# Reading the interface between a nanobody and a DUF1508 protein

The target is a DUF1508 domain-containing protein from Methylobacterium: MSENSSTPYTIEISPITKPAGQYQWAIRRNGKLIERSDRPHPTEAKAEASALAAVERSMHSATSGRW

The starting binder is a nanobody (VHH): EVQLVESGGGLVQPGGSLRLSCAASGRTSSLFVMAWYRQAPGKGRELVAGIWLSGRTDYADSVKGRFTISRDNAKNTLYLQMNSLRPEDTAVYYCAAQSIRRESPLSGVHEAYDYWGQGTLVTVSS

The site spans a target strand around Y9 to P15, a helical face from E44 to H60, and loop residues near either end of the chain, including S5 and W67. The nanobody's third binding loop, CDR3, runs along the strand, while CDR1 and CDR2 meet the helix and W67. Numbering is sequential along each chain and follows no antibody scheme.

All structures and binding outcomes here are computed predictions, and none comes from an experiment. Each mutant is made from the running best, initially the starting binder, and compared with it.

## CDR2 and the helix

Binder S54 hydrogen-bonds to target E56. What happens when S54R puts a positive charge beside that acid?

The mutant is predicted to bind far worse and cannot be placed reliably on the target. Opposite charges look like a natural match, but a long arginine may be unable to reproduce the close hydrogen bond of a small serine.

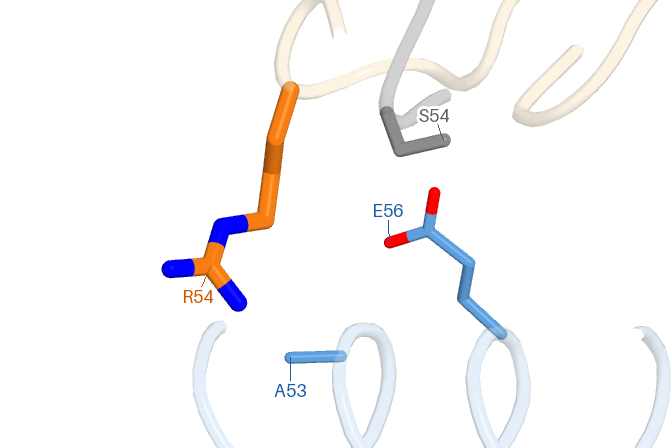
S54R beside target A53 and E56, with the old side chain in gray, the new one in orange and target residues in blue. Each close-up shows one of several predicted models, with close polar atoms joined by dashes; the text counts only contacts that most of the models share.

Binder W52 rests against target E56, M59 and W67. In CDR3, Q98 grazes target S5, T7 and W67, and R101 lies on target T10 while pairing its backbone with I11. How do W52F, Q98R and R101Y fare together?

The combination is computed to be strongly unfavorable, leaving no trustworthy picture of the complex. A smaller ring at 52 may cover the helix less well, though any of the three mutations could be responsible.

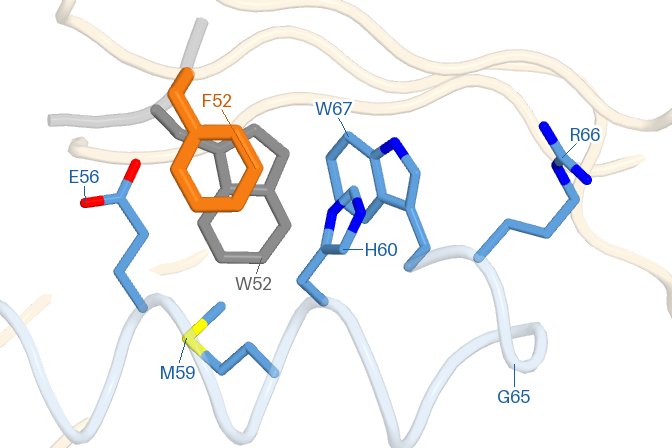
W52F with target E56, M59, H60 and W67.

## CDR3 along the strand

Binder E103 touches target T10 and forms backbone hydrogen bonds with I11 and I13, but sits near the like charge of target E12. What does removing its charge with E103S do?

It is predicted to be highly deleterious, and the binding arrangement becomes uncertain. Serine may be too short to pack against the strand, a cost that could outweigh any relief from repulsion.

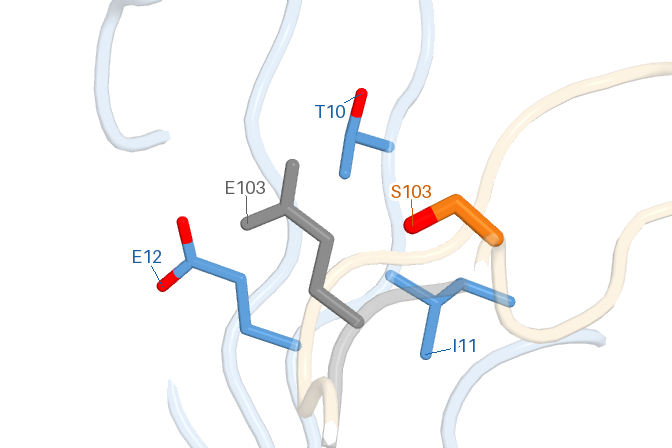
E103S, laid onto the earlier design's pose, with target T10, I11 and E12.

Suppose the same glutamate becomes a larger residue. How does E103Y perform alongside S107N and Y115H, given that binder S107 only brushes target E44 and binder Y115 leans on target S2?

This mutant is predicted to bind much worse. With no dependable pose to inspect, the effect of the tyrosine cannot be separated from those of its companions.

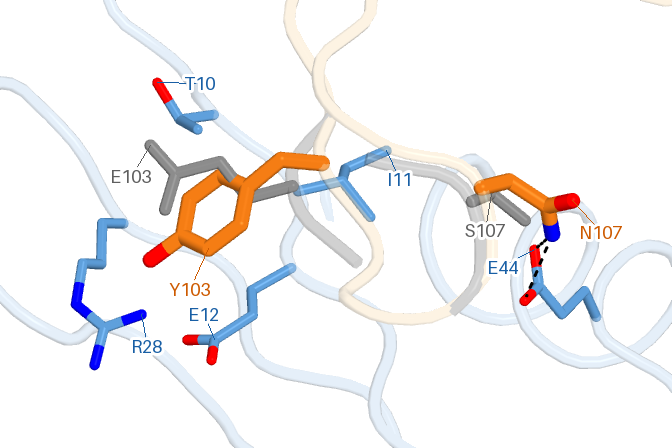
E103Y and S107N with target T10, I11, E12, R28 and E44.

Binder R102 lies against target E48 and forms a salt bridge with it. What follows from R102Q, which is polar but uncharged?

The mutation is computed to be very unfavorable, and the nanobody finds no convincing position. One reading is that glutamine gives up the salt bridge and supplies nothing in its place.

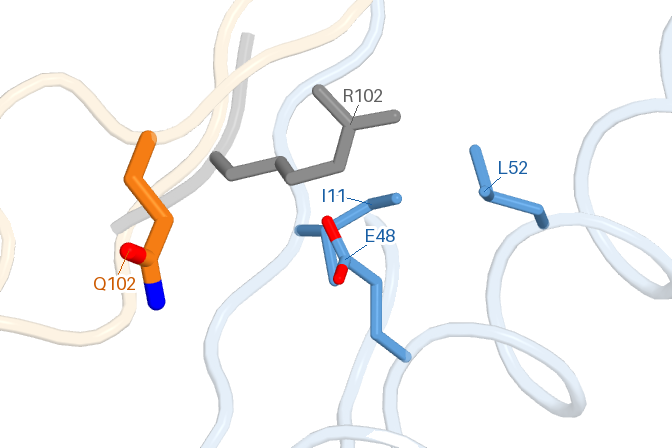
R102Q with target I11, E48 and L52.

And what if R102V replaces that arginine, the partner of target E48, with a short, branched hydrophobic residue?

The mutant is predicted to bind better and becomes the running best. V102 still touches target E48 and now also packs against I11, while the backbones of binder L106 and S107 gain hydrogen bonds to target E44. The salt bridge thus appears dispensable if a well-fitting nonpolar group sits between strand and helix.

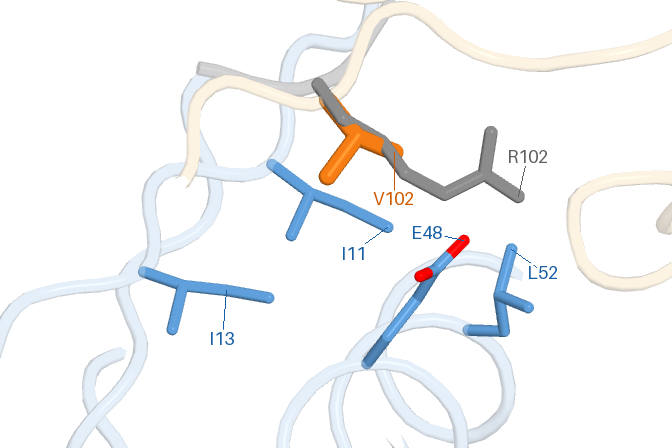
R102V with target I11, I13, E48 and L52.

## The helical face and its border with the strand

With V102 in place, binder S54 hydrogen-bonds to target E56 through both backbone and side chain. How does S54R behave in this setting?

It is predicted to bind worse than the running best. R54 lies against target A53 and E56 and keeps the backbone bond, but the side-chain bond is gone and no salt bridge replaces it. Binder Y113 also loses touch with target S2. Both tests of this mutation suggest that serine's hydroxyl suits the spot better than a positive charge.

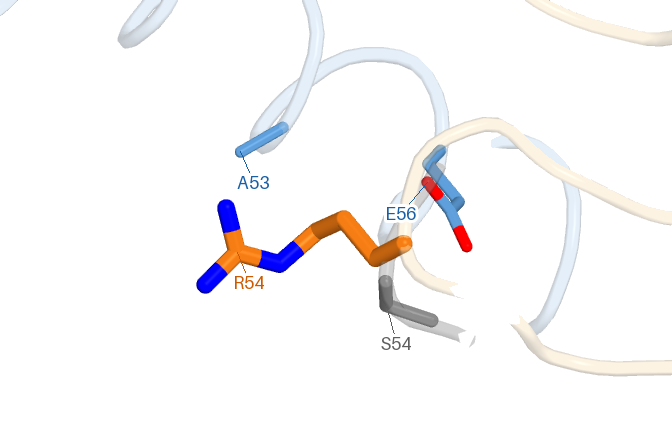
S54R with target A53 and E56.

Binder I100 nestles against target Y9, I11 and V55, binder S107 hydrogen-bonds to target E44, and binder D58 just reaches target R66. What is the joint effect of D58Q, I100W and S107Y?

The set is predicted to be severely deleterious, with no well-defined complex. Tryptophan may crowd the hydrophobic patch, and tyrosine may disrupt the bonding to target E44, but neither is tested alone.

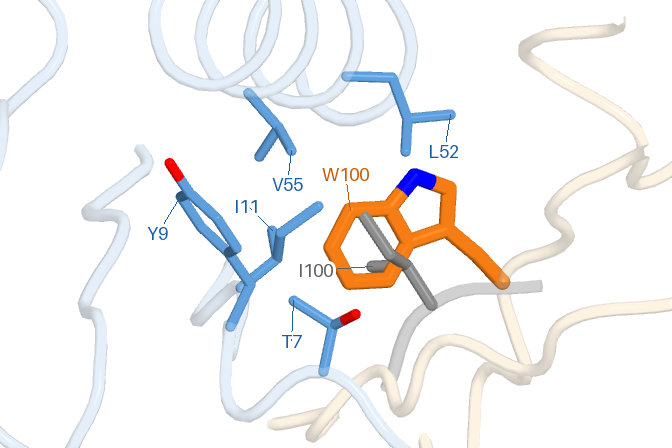
I100W with target T7, Y9, I11, L52 and V55.

Binder V102 sits against target I11 and E48. What does trimming it to a methyl group with V102A do?

Predicted binding is far worse, and the pose is no longer reliable. Alanine is probably too small to span the space that valine fills, so being nonpolar seems insufficient here.

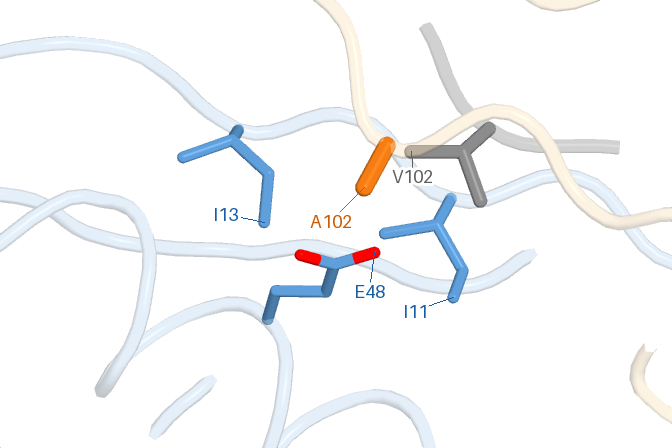
V102A with target I11, I13 and E48.

In CDR1, F32 rests on target M59. How does F32L, which trades a flat ring for a branched aliphatic chain, compare?

It is computed to be favorable and joins V102 in the running best. L32 contacts target E56 as well as M59. Elsewhere, the backbone of binder L53 gains a hydrogen bond to target E56, and binder I100 reaches target T7. The smaller side chain may let the loops settle closer to the helix.

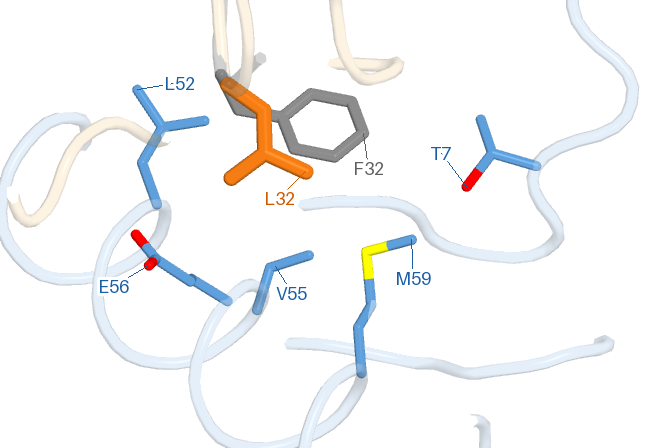
F32L with target L52, V55, E56 and M59.

## Across the loops and toward the target's termini

Binder S30 skims target E48 and L52, binder E103 still pairs with the strand near target E12, and binder Y115 touches target S2. What comes of combining S30G, the charge reversal E103K, and Y115P?

The mutant is predicted to bind worse. K103 keeps the backbone pairing and adds packing against target E12, and G30 remains marginal, but P115 makes no lasting contact. Binder Q98 loses a hydrogen bond to target S5, I100 its contact with target T7, and S107 its backbone bond to target E44. These scattered losses may outweigh any benefit from lysine.

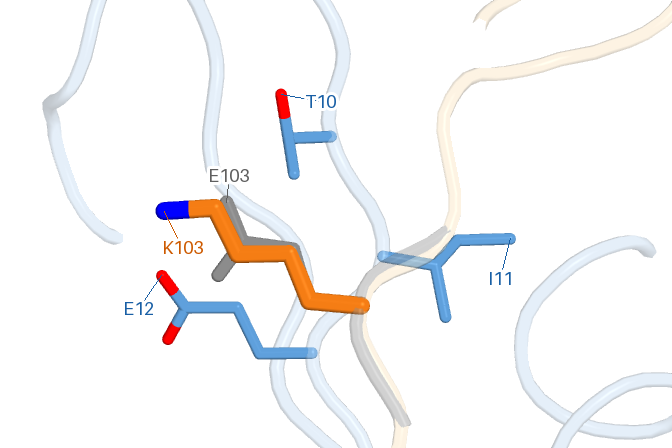
E103K with target T10, I11 and E12.

Binder R56 lies against target H60, A97 is at the fringe of target W67, and V102 touches target I11 and E48. How does the nanobody respond to R56T, A97Y and V102H?

The combination is computed to be strongly unfavorable and yields no credible pose. A polar ring may fit poorly in valine's place, although the other mutations could matter as much.

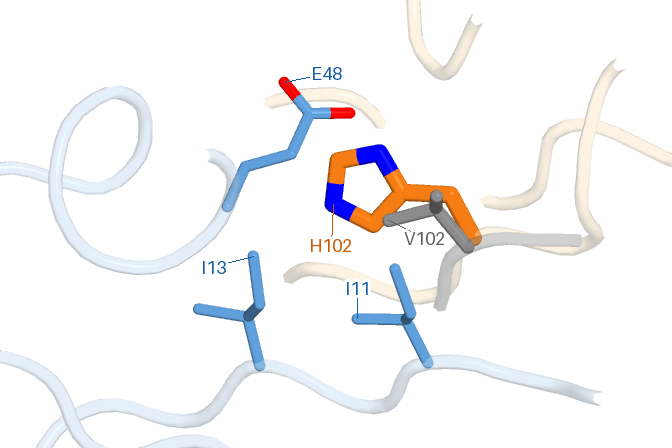
V102H with target I11, I13 and E48.

Binder V33 contacts target W67, and L53 touches target L52 while its backbone bonds to E56. Binder Y113 lies along target S2, E3 and N4. Where do V33F, L53K and Y113T leave the design?

Together they are predicted to be about neutral, so the running best stays. K53 still rests on target L52 but lacks the backbone bond, and neither F33 nor T113 holds a steady contact. Binder Q98 and A112 lose their bonds to target S5, and P105 its contact with target S14. The contacts do not explain why these losses cost so little.

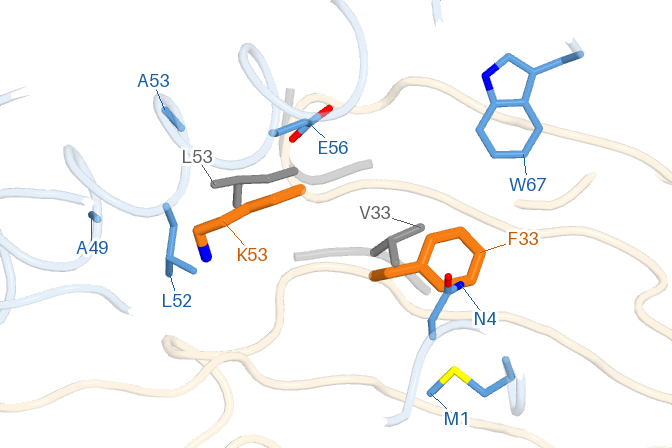
L53K and V33F with target residues including L52, E56 and W67.

Binder L106 packs against target E44 and bonds to it through the backbone, A112 pairs its backbone with target S5, and A97 hardly meets target W67. What do A97T, L106F and A112M bring?

This mutant is predicted to bind far worse. F106 only grazes the target, T97 stays peripheral, and M112 reaches target T7 and L52. Binder L32 shifts from target M59 to L52, and binder L53 and Q98 lose hydrogen bonds. New bonds join binder S30 to target E48 and binder G108 to target I13, but apparently do not compensate. The weakened hold on target E44 is one possible cause.

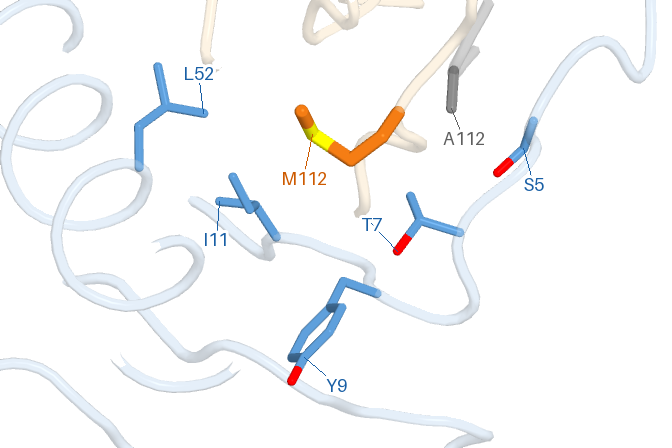
A112M with target S5, T7, Y9, I11 and L52.

Binder I100 now touches target T7, Y9, I11 and L52. Binder R101 lies on target T10 and pairs with I11, while binder Y113 covers target S2 to N4. What is the result of I100V, R101Y and Y113R?

The trio is predicted to be beneficial and is carried into the running best. V100 keeps its hold on target Y9, I11 and L52, and Y101 preserves arginine's contacts. R113 has no stable partner, and binder A112 loses its bond to target S5. Binder E103 no longer packs against target T10 or sits close to E12. Reduced repulsion or a better fit along the strand may help, but no single mutation can take the credit.

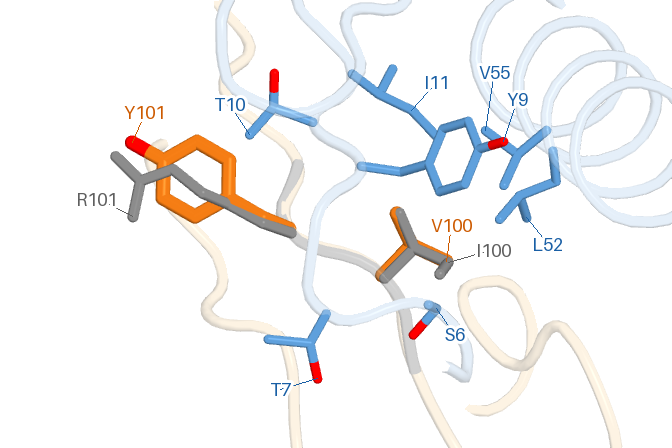
I100V and R101Y with target T7, Y9, T10, I11 and L52.

Binder M34, in CDR1, has no consistent contact with the target. What does M34L change?

It is predicted to be neutral and is not kept. L34 likewise makes no steady contact, so this conservative swap probably leaves the interface much as it was.

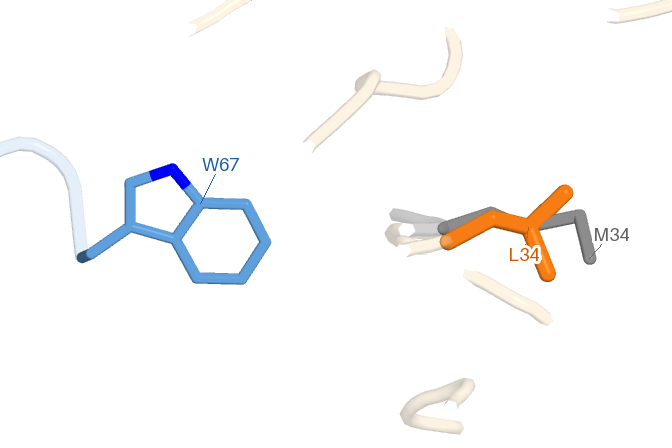
M34L with target W67.

## The interface as a whole

The best design carries F32L, I100V, R101Y, R102V and Y113R, and is predicted to bind far better than the starting binder, with a confidently modelled interface.

Its sequence is: EVQLVESGGGLVQPGGSLRLSCAASGRTSSLLVMAWYRQAPGKGRELVAGIWLSGRTDYADSVKGRFTISRDNAKNTLYLQMNSLRPEDTAVYYCAAQSVYVESPLSGVHEARDYWGQGTLVTVSS

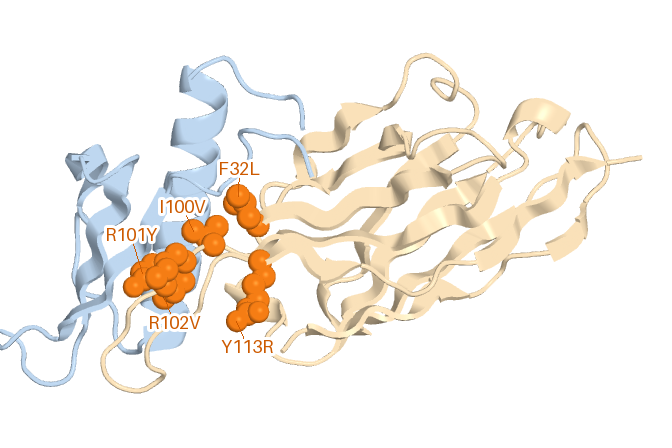
The whole final complex, with the target in pale blue, the binder in pale orange and side chains that differ from the start as orange spheres.

The predictions favor a CDR3 that pairs its backbone with target I11 and I13 through binder positions 101 and 103. Compact, branched hydrophobic residues suit 100 and 102. The evidence is clearest at 102, where valine outperforms arginine, while glutamine and alanine fare badly. Tyrosine is accommodated at 101, and shortening E103 to serine is best avoided. Further along, binder S104 to S107 surround target E44 with hydrogen bonds and packing, and combinations that put aromatic rings at 106 or 107 are disfavored.

On the helix, the predictions favor binder L32 against target E56 and M59, and a small hydrogen-bonding serine at 54 over arginine. The best design also keeps binder W52 across target E56, M59, H60 and W67, and binder R56 on target H60, although neither is varied alone. Contacts with the target's first few residues appear expendable. Above all, the predictions favor intact backbone pairing and side chains of fitting size over charges chosen simply to complement a nearby acid.